Target, a GCN5-related N-acetyltransferase from Alphaproteobacteria (possibly one domain of it): MTDATPRATLKGALDRHVATLVAMATPDWPISADHCFLRVAYDNAMGDRWDQAARRPAWRHLPLDRLAVAVDILARIAAEGLPLLAALNTISLDYRRRHAHALRHHP

Starting design, a 90-residue minibinder: MLLSKKELKEILEKIGYEEKREFLIKAALKGKISEEDFIELYVEYLREEAKILGPGYFGDDPSEEEKEKIFLKEAKNRFEIIKRYVEKNQ

A model of the two together, with the target as the first chain:
């Protein structure tokens, strides 16, 4: 009867999917830590480094529709495994390396 | 047969940042690095990665002390994953 807010519901789903992925990790996986899975989900949901557009912590501050996409991304990684994880992790790192490189060249 | 910490550091110094994770994982899979040395060197790699990837790396806004705990937990977990994999494949 006491209903969780939509954001709280999505946070719960996010945490459950993260826990699943942590348990699934093998030596072949490029990431294995909860914060890394969240980075991948948030960056891909936002189409850029998520902290460019939102305050920390991400789950409280991302637009609700973007948080829903992040949850779906984690669910898809859990279903599809390493090939999708590797692709999405590469995309996330590319966003972040671009920002780091730009800062170095545009003080 | 274990590589010494000195040998490991010499190798890590010669390879790019992006190859360090894979090197450490391969060394552990082959039984060439102790758990203690893996954890120490993997934490050093994680510090370097976090610096490069920027503030959103952690998702939350941890203190410097909290960051070190996260790195240590991550390194220990990675070694445990490797250890279980090796046990299954023997």
């Amino acid at each position: 009867m006491t209903d969780a807010t939509p954001r709280a519901t999505l946070k719960g789903a996010l945490d459950r999917h993260v826990a699943t992925l942590v348990a699934m990790a093998t030596p072949d996986w490029p990431i294995s830590a909860d914060h890394c899975f969240l980075r991948v989900a948030y960056d891909n949901a936002m189409g850029d480094r998520w902290d460019q557009a939102a305050r920390r912590p991400a789950w409280r501050h991302l637009p609700l529709d973007r948080l829903a996409v992040a949850v779906d991304i984690l669910a898809r990684i859990a279903a599809e495994g390493l090939p999708l994880l590797a692709a999405l992790n590469t995309i996330s790192l590319d966003y972040r390396r671009r920002h780091a490189h730009a800062l170095r060249h545009h003080p | 047969m274990l590589l010494s910490k000195k040998e490991l550091k010499e190798i890590l110094e010669k390879i790019g940042y992006e190859e360090k994770r894979e090197f450490l994982i391969k060394a552990a899979l082959k039984g060439k690095i102790s758990e203690e040395d893996f954890i120490e060197l993997y934490v050093e790699y994680l510090r370097e990665e976090a610096k490069i990837l920027g503030p959103g790396y952690f998702g939350d806004d941890p203190s410097e002390e909290e960051k070190e705990k996260i790195f240590l937990k991550e390194a220990k977990n990675r070694f445990e994953i490797i250890k279980r994999y090796v046990e299954k494949n023997q």

The site took in a target loop running from Ala25 to Ala33, the helix bearing His35, Leu38, Arg39 and Tyr42, the stretch from Trp50 to Trp59, and a helix with Leu93, Arg96 and Arg97. The binder met it with its second, third and fourth helices and the loop between the latter two. All structures and changes in binding described here were computed, and none was observed in an experiment. Each round made one replacement in the parent, the best design up to that point.

The first round made Ile81→Lys in the binder's fourth helix, where isoleucine rested against target Ala25, Thr26 and Pro27. The variant scored far below the parent, and the model could not place it on the target with confidence. A charged amine is probably a poor partner for this largely nonpolar patch.

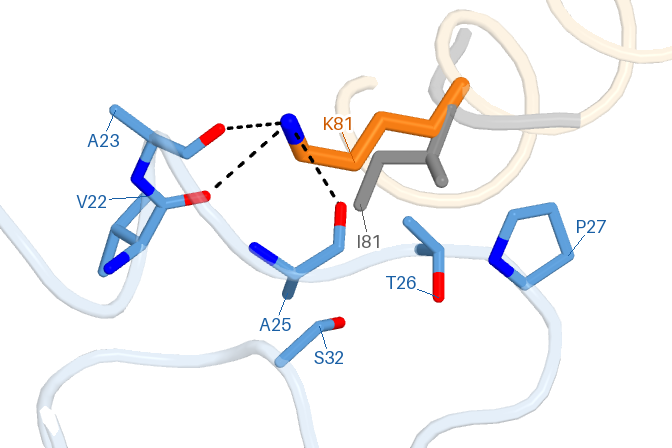
Ile81→Lys near target Ala25, Thr26 and Pro27, with the old side chain in gray, the new one in orange and target residues in blue. Each close-up shows one of several predicted models, with close polar atoms joined by dashes; the description keeps to bonds found in a majority of the models.

Ile81→His put a ring at the same position, facing target Ala25 to Pro27. It was a poorer predicted binder than the parent, again without a reliable binding geometry. A flat, polar imidazole presumably could not stand in for a branched hydrocarbon, and Ile81 stayed.

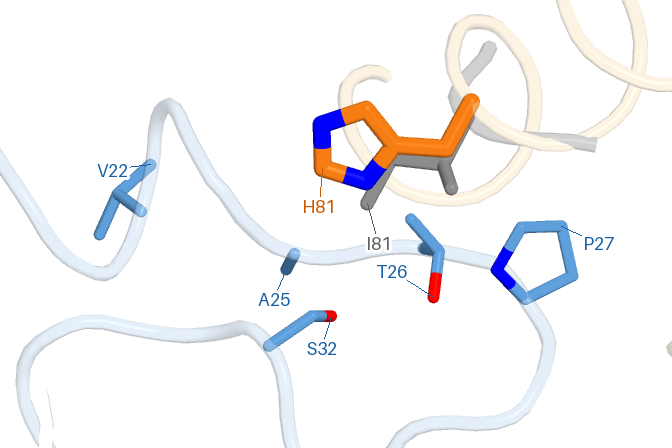
Ile81→His beside target Ala25, Thr26 and Pro27.

Glu74→Arg reversed a charge on the fourth helix, where glutamate touched target Ala33 and hydrogen-bonded to His35. This design fell far below the parent in predicted binding. No trustworthy complex emerged, so the cause was uncertain, although the long, positive side chain may have crowded the space beside His35.

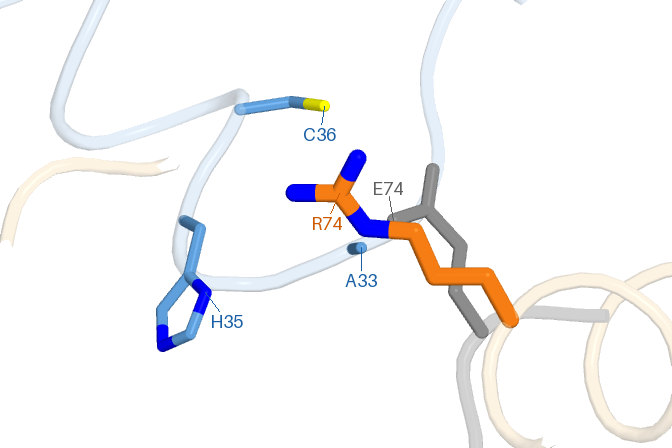
Glu74→Arg with target Ala33, His35 and Cys36.

Tyr57→Gln changed a binder loop residue that lay against target His35 and hydrogen-bonded to it through the backbone. The variant scored about level with the parent and was not kept. Glutamine only grazed target His35 and Arg96, while binder Leu53 picked up contact with target Arg39. The aromatic ring seemed dispensable in this setting.

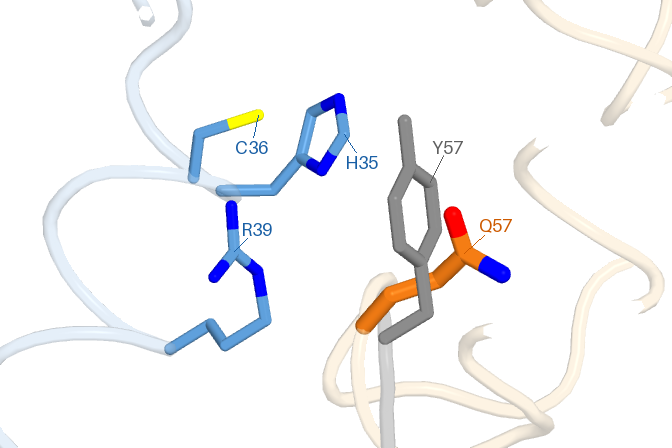
Tyr57→Gln near target His35, Cys36 and Arg39.

Further along that loop came Gly59→Pro. The glycine had only brushed target Trp50, Arg56, Pro57 and Ala58. The result was a far better predicted binder and became the parent. Proline nestled against target His35, Leu38, Tyr42 and Trp50, and its backbone hydrogen-bonded to that of target Ala58. Its compact ring probably filled a hydrophobic hollow that glycine had left empty, and may also have stiffened the loop in a shape suited to binding.

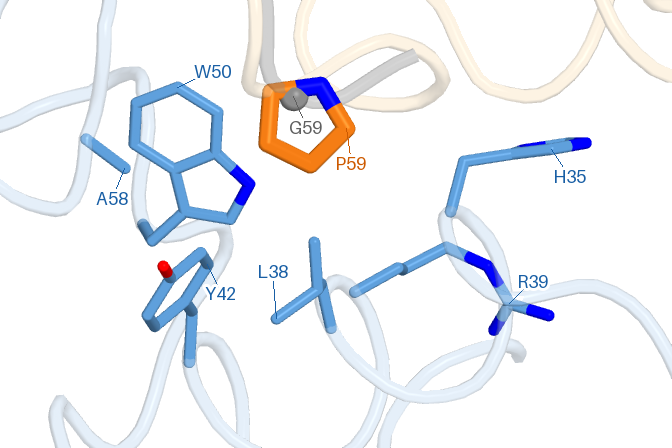
Gly59→Pro among target His35, Leu38, Arg39, Tyr42, Trp50 and Ala58.

Pro59→Trp then exchanged that proline, with its contacts to target His35, Leu38, Tyr42, Trp50 and Ala58, for a large aromatic residue. It scored below the parent. The indole lay against target Asp34, His35 and Leu38, giving up Tyr42, Trp50 and the bond to Ala58. Nearby, binder Asp61 lost its salt bridge to target Arg56, and the backbone bond to target Arg96 passed from binder Leu53 to Pro55. Tryptophan appeared too large for the hollow, so Pro59 was retained.

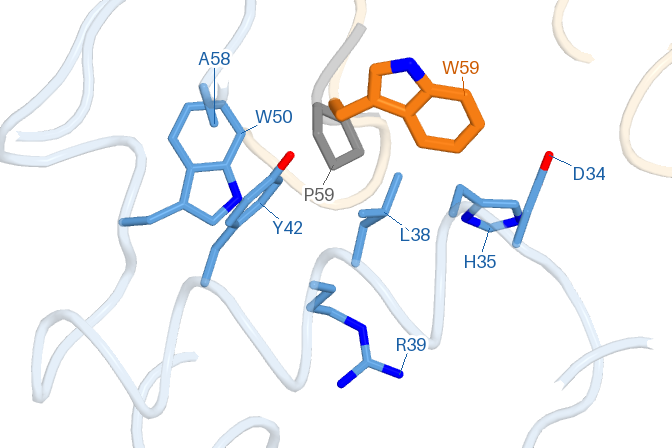
Pro59→Trp with target Asp34, His35, Leu38, Tyr42 and Trp50.

Glu74→Ala removed the carboxylate that hydrogen-bonded to target His35, shortening a side chain that also touched target Ala33. The variant scored above the parent and took its place. Alanine itself hardly reached Ala33, but binder Phe58 and Ile70 now settled against His35, and binder Tyr57 bonded to it through its side chain instead of its backbone. A small residue probably left room for these neighbors to close around the histidine, which would also fit the result with arginine.

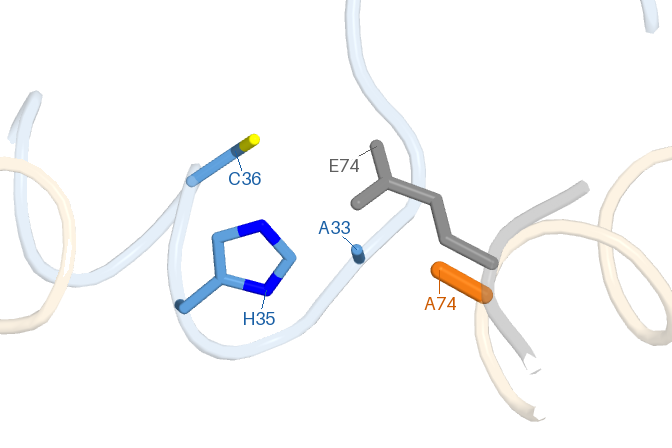
Glu74→Ala beside target Ala33, His35 and Cys36.

On the binder's third helix, Leu53→Trp enlarged a residue that contacted target Arg39, Leu93 and Arg96 and made a backbone hydrogen bond to Arg96. Predicted binding dropped far below that of the parent. Tryptophan kept Leu93, Arg96 and the bond, but traded Arg39 for Arg97. That modest exchange did not fully explain the loss, though the rigid ring may have fitted badly where leucine had sat.

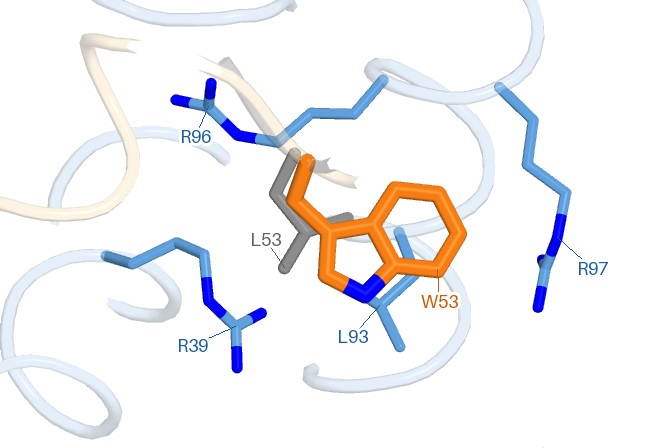
Leu53→Trp among target Arg39, Leu93, Arg96 and Arg97.

Ile70→Gln made a polar residue of the fourth-helix isoleucine that leaned on target His35. The two designs scored about the same, and the parent stood. Glutamine kept only a faint contact with the histidine, suggesting that this piece of the packing around His35 contributed little by itself.

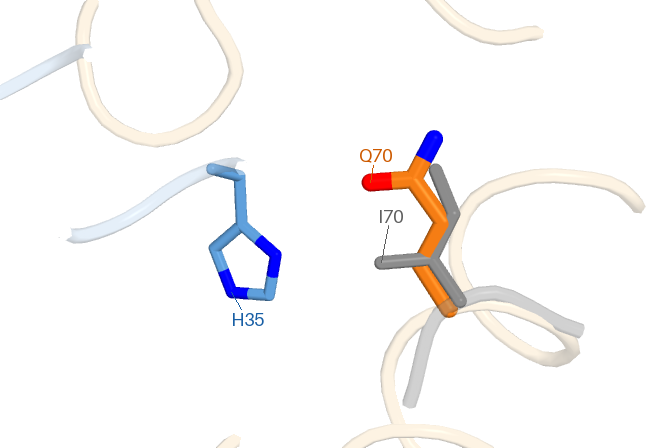
Ile70→Gln next to target His35.

Arg21→Gln altered the second helix, where arginine lay along target Pro30 and hydrogen-bonded to its backbone. This was a better predicted binder and was carried forward. Glutamine preserved the hydrogen bond while dropping the packing. No added contact accounted for the gain, but a shorter, neutral side chain may have been cheaper to hold in place, or better suited to a site already rich in arginine.

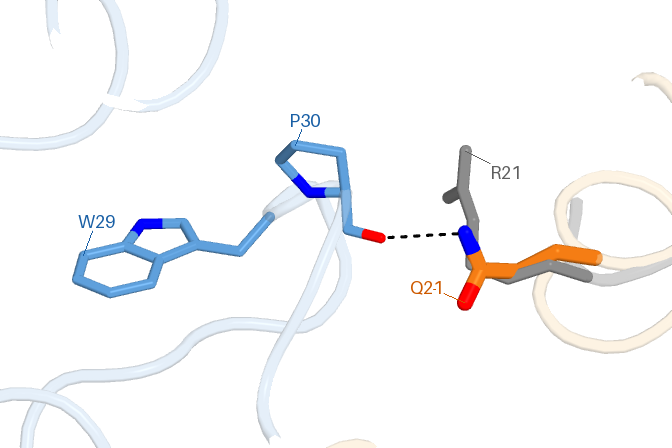
Arg21→Gln near target Trp29 and Pro30.

Phe58→Ser took an aromatic ring out of the binder loop, where it had rested on target His35. Predicted binding was essentially unchanged, and Phe58 stayed. Serine still touched His35, and both it and binder Pro55 made backbone hydrogen bonds to target Arg56. Binder Pro59 gained contact with target Arg39, and binder Asp60 with target Leu38. In exchange, binder Tyr57 let go of His35 and binder Leu53 of target Leu93. The loop seemed to have found another arrangement of similar worth.

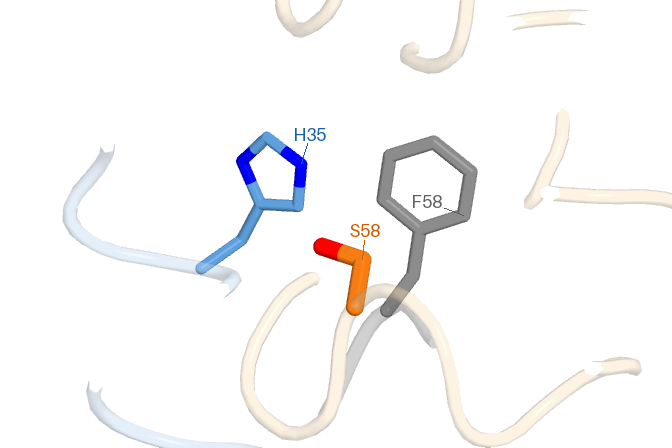
Phe58→Ser beside target His35.

Glu22→Lys reversed the charge of a second-helix residue that had no persistent contact with the target. The variant scored on a par with the parent and was set aside. Lysine made no lasting contact either, as would be expected for a position outside the interface.

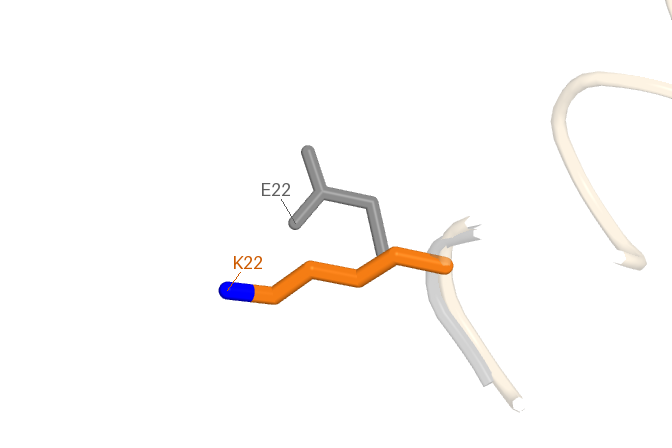
Glu22→Lys, with no target residue close enough to be drawn.

Gln21→His replaced the glutamine that hydrogen-bonded to the backbone of target Pro30. It was neither a better nor a poorer predicted binder, so glutamine remained. Histidine lay against Pro30 without making the bond. Either kind of contact apparently served, and what both residues had over arginine may have been their shorter length and lack of a full positive charge.

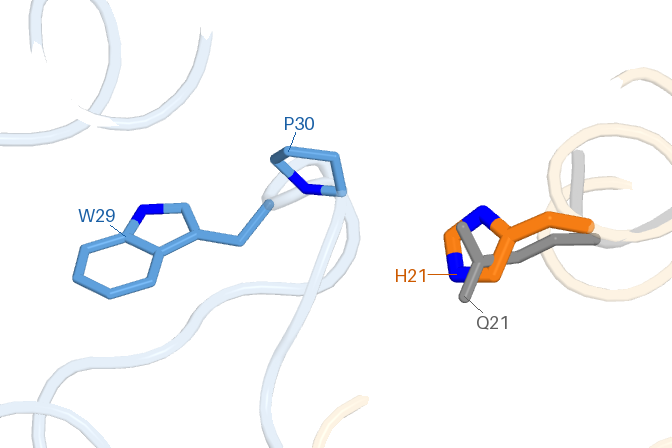
Gln21→His near target Trp29 and Pro30.

Ala74→Ser added a hydroxyl to a side chain that only skimmed target Ala33 and His35. The score stayed close to the parent's, and alanine was kept. Serine made the same light contacts, consistent with size mattering more than polarity at this position.

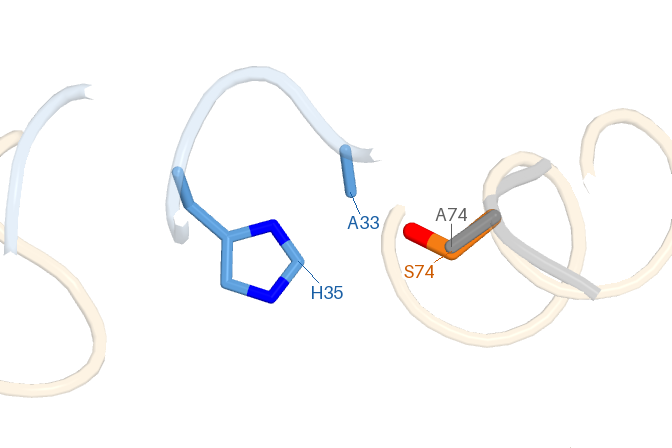
Ala74→Ser with target Ala33 and His35.

Gly56→Gln introduced a side chain where the binder loop's backbone hydrogen-bonded to target Trp50 and Asp51. The variant was a far poorer predicted binder. Glutamine touched Asp51, but those backbone bonds disappeared, as did the one from binder Leu53 to target Arg96. A new backbone bond from binder Pro55 to target Arg56 did not make up for them. Glycine probably allowed a close approach, or a backbone turn, that a residue with a side chain could not match.

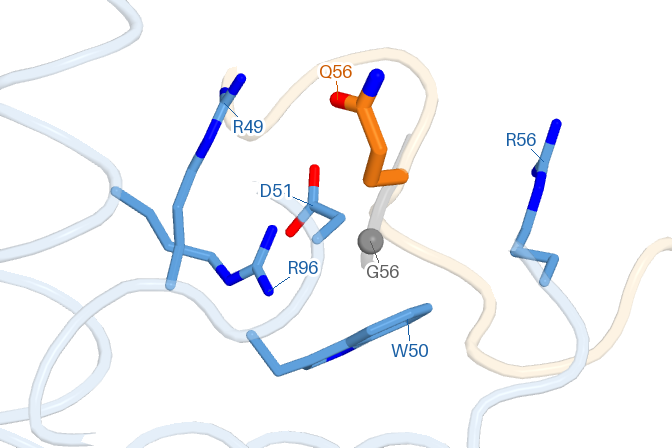
Gly56→Gln near target Trp50, Asp51, Arg56 and Arg96.

Asp60→Glu lengthened an acidic loop residue that made only glancing contact with target Leu38, Pro57 and Trp59. It scored much like the parent and was not adopted. Glutamate reached target Lys11 to form a salt bridge and lay against Leu38, but it also came near target Asp15. Attraction and repulsion may have roughly cancelled.

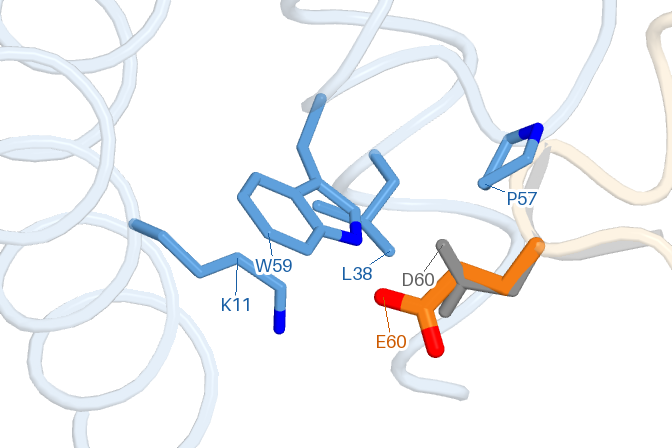
Asp60→Glu with target Lys11, Leu38, Pro57 and Trp59.

Arg78→His changed the fourth-helix arginine that hydrogen-bonded to target Ser32 and to the backbone of target Pro27 and Trp29. This design scored far below the parent. Histidine held on to Ser32 alone. It most likely lacked the reach and the spread of hydrogen-bond donors that let arginine engage the carbonyls of the target loop.

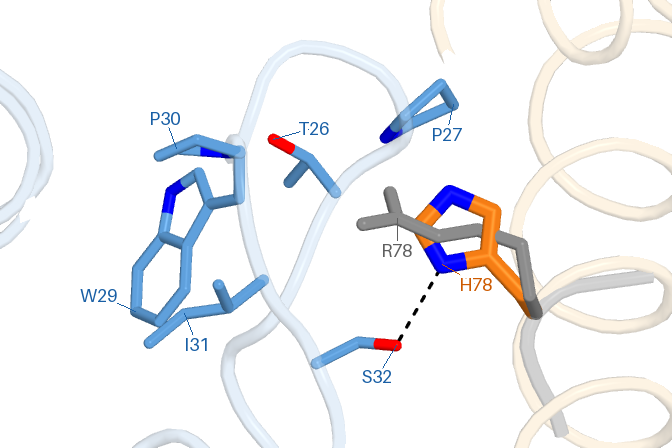
Arg78→His beside the target loop from Thr26 to Ser32.

Ile81→Phe offered a larger hydrophobic residue to target Ala25, Thr26 and Pro27, all of which isoleucine touched. The outcome was a much poorer predicted binder. Phenylalanine contacted only Ala25, although binder Arg78 gained some packing against target Ser32. Taken with lysine and histidine, this suggested that the patch needed the compact, branched shape of isoleucine as well as its nonpolar character.

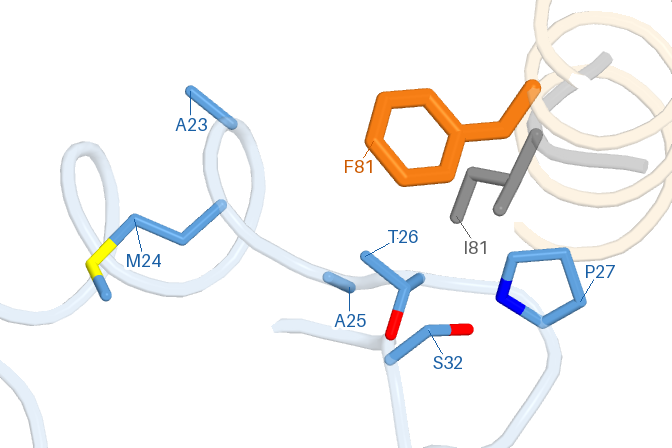
Ile81→Phe near target Ala25, Thr26, Pro27 and Ser32.

Ala74→Gly removed the methyl group that lightly touched target Ala33 and His35. The variant scored below the parent, and glycine had no stable contact with the target. Because glycine tends to destabilize helices, the loss may have come from a looser fourth helix as much as from the missing contact.

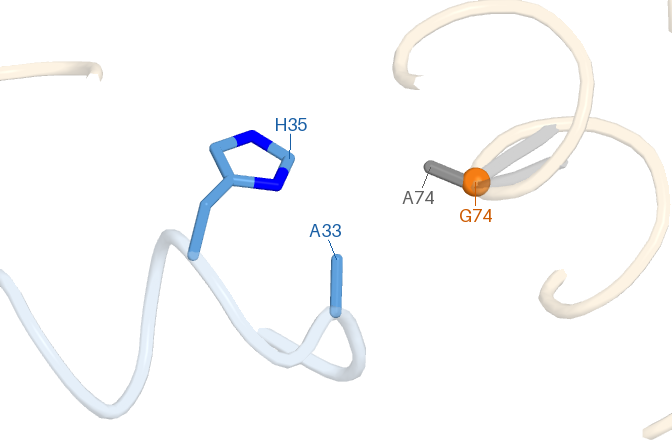
Ala74→Gly beside target Ala33 and His35.

The best design overall carried Arg21→Gln/Gly59→Pro/Glu74→Ala. It was a far better predicted binder than the starting design, and its interface was modelled with confidence.

Final sequence: MLLSKKELKEILEKIGYEEKQEFLIKAALKGKISEEDFIELYVEYLREEAKILGPGYFPDDPSEEEKEKIFLKAAKNRFEIIKRYVEKNQ

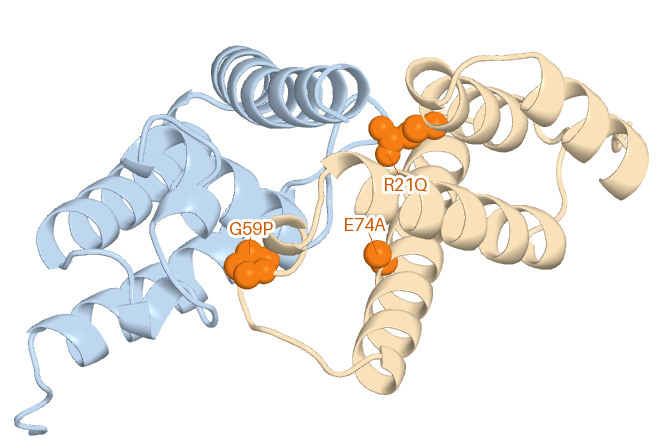
The final complex, with the target in pale blue, the binder in pale orange and the side chains that differ from the start as orange spheres.

Against this target, the predictions favored a close fit over added bulk. In the binder loop they favored proline at 59, seated among target His35, Leu38, Tyr42 and Trp50, and glycine at 56, bonding through its backbone to target Trp50 and Asp51. Leucine at 53 suited target Arg39, Leu93 and Arg96. Along the target loop, they favored isoleucine at 81 against Ala25 to Pro27, and arginine at 78 for hydrogen bonds to Pro27, Trp29 and Ser32. Binder Ile25, Leu29, Ile82 and Tyr85 also covered target Pro27, and binder Glu18 and Asp61 formed salt bridges with target Arg97 and Arg56, respectively, but none of these was varied.

Near target His35, position 74 did best with a small side chain, alanine or serine, and near target Pro30, position 21 did better with glutamine or histidine than with arginine. Positions 22, 57, 58, 60 and 70 each tolerated the one replacement tried. The predictions argued against tryptophan at 53 or 59, glutamine at 56, histidine at 78, lysine or an aromatic ring at 81, and either a long charged residue or glycine at 74.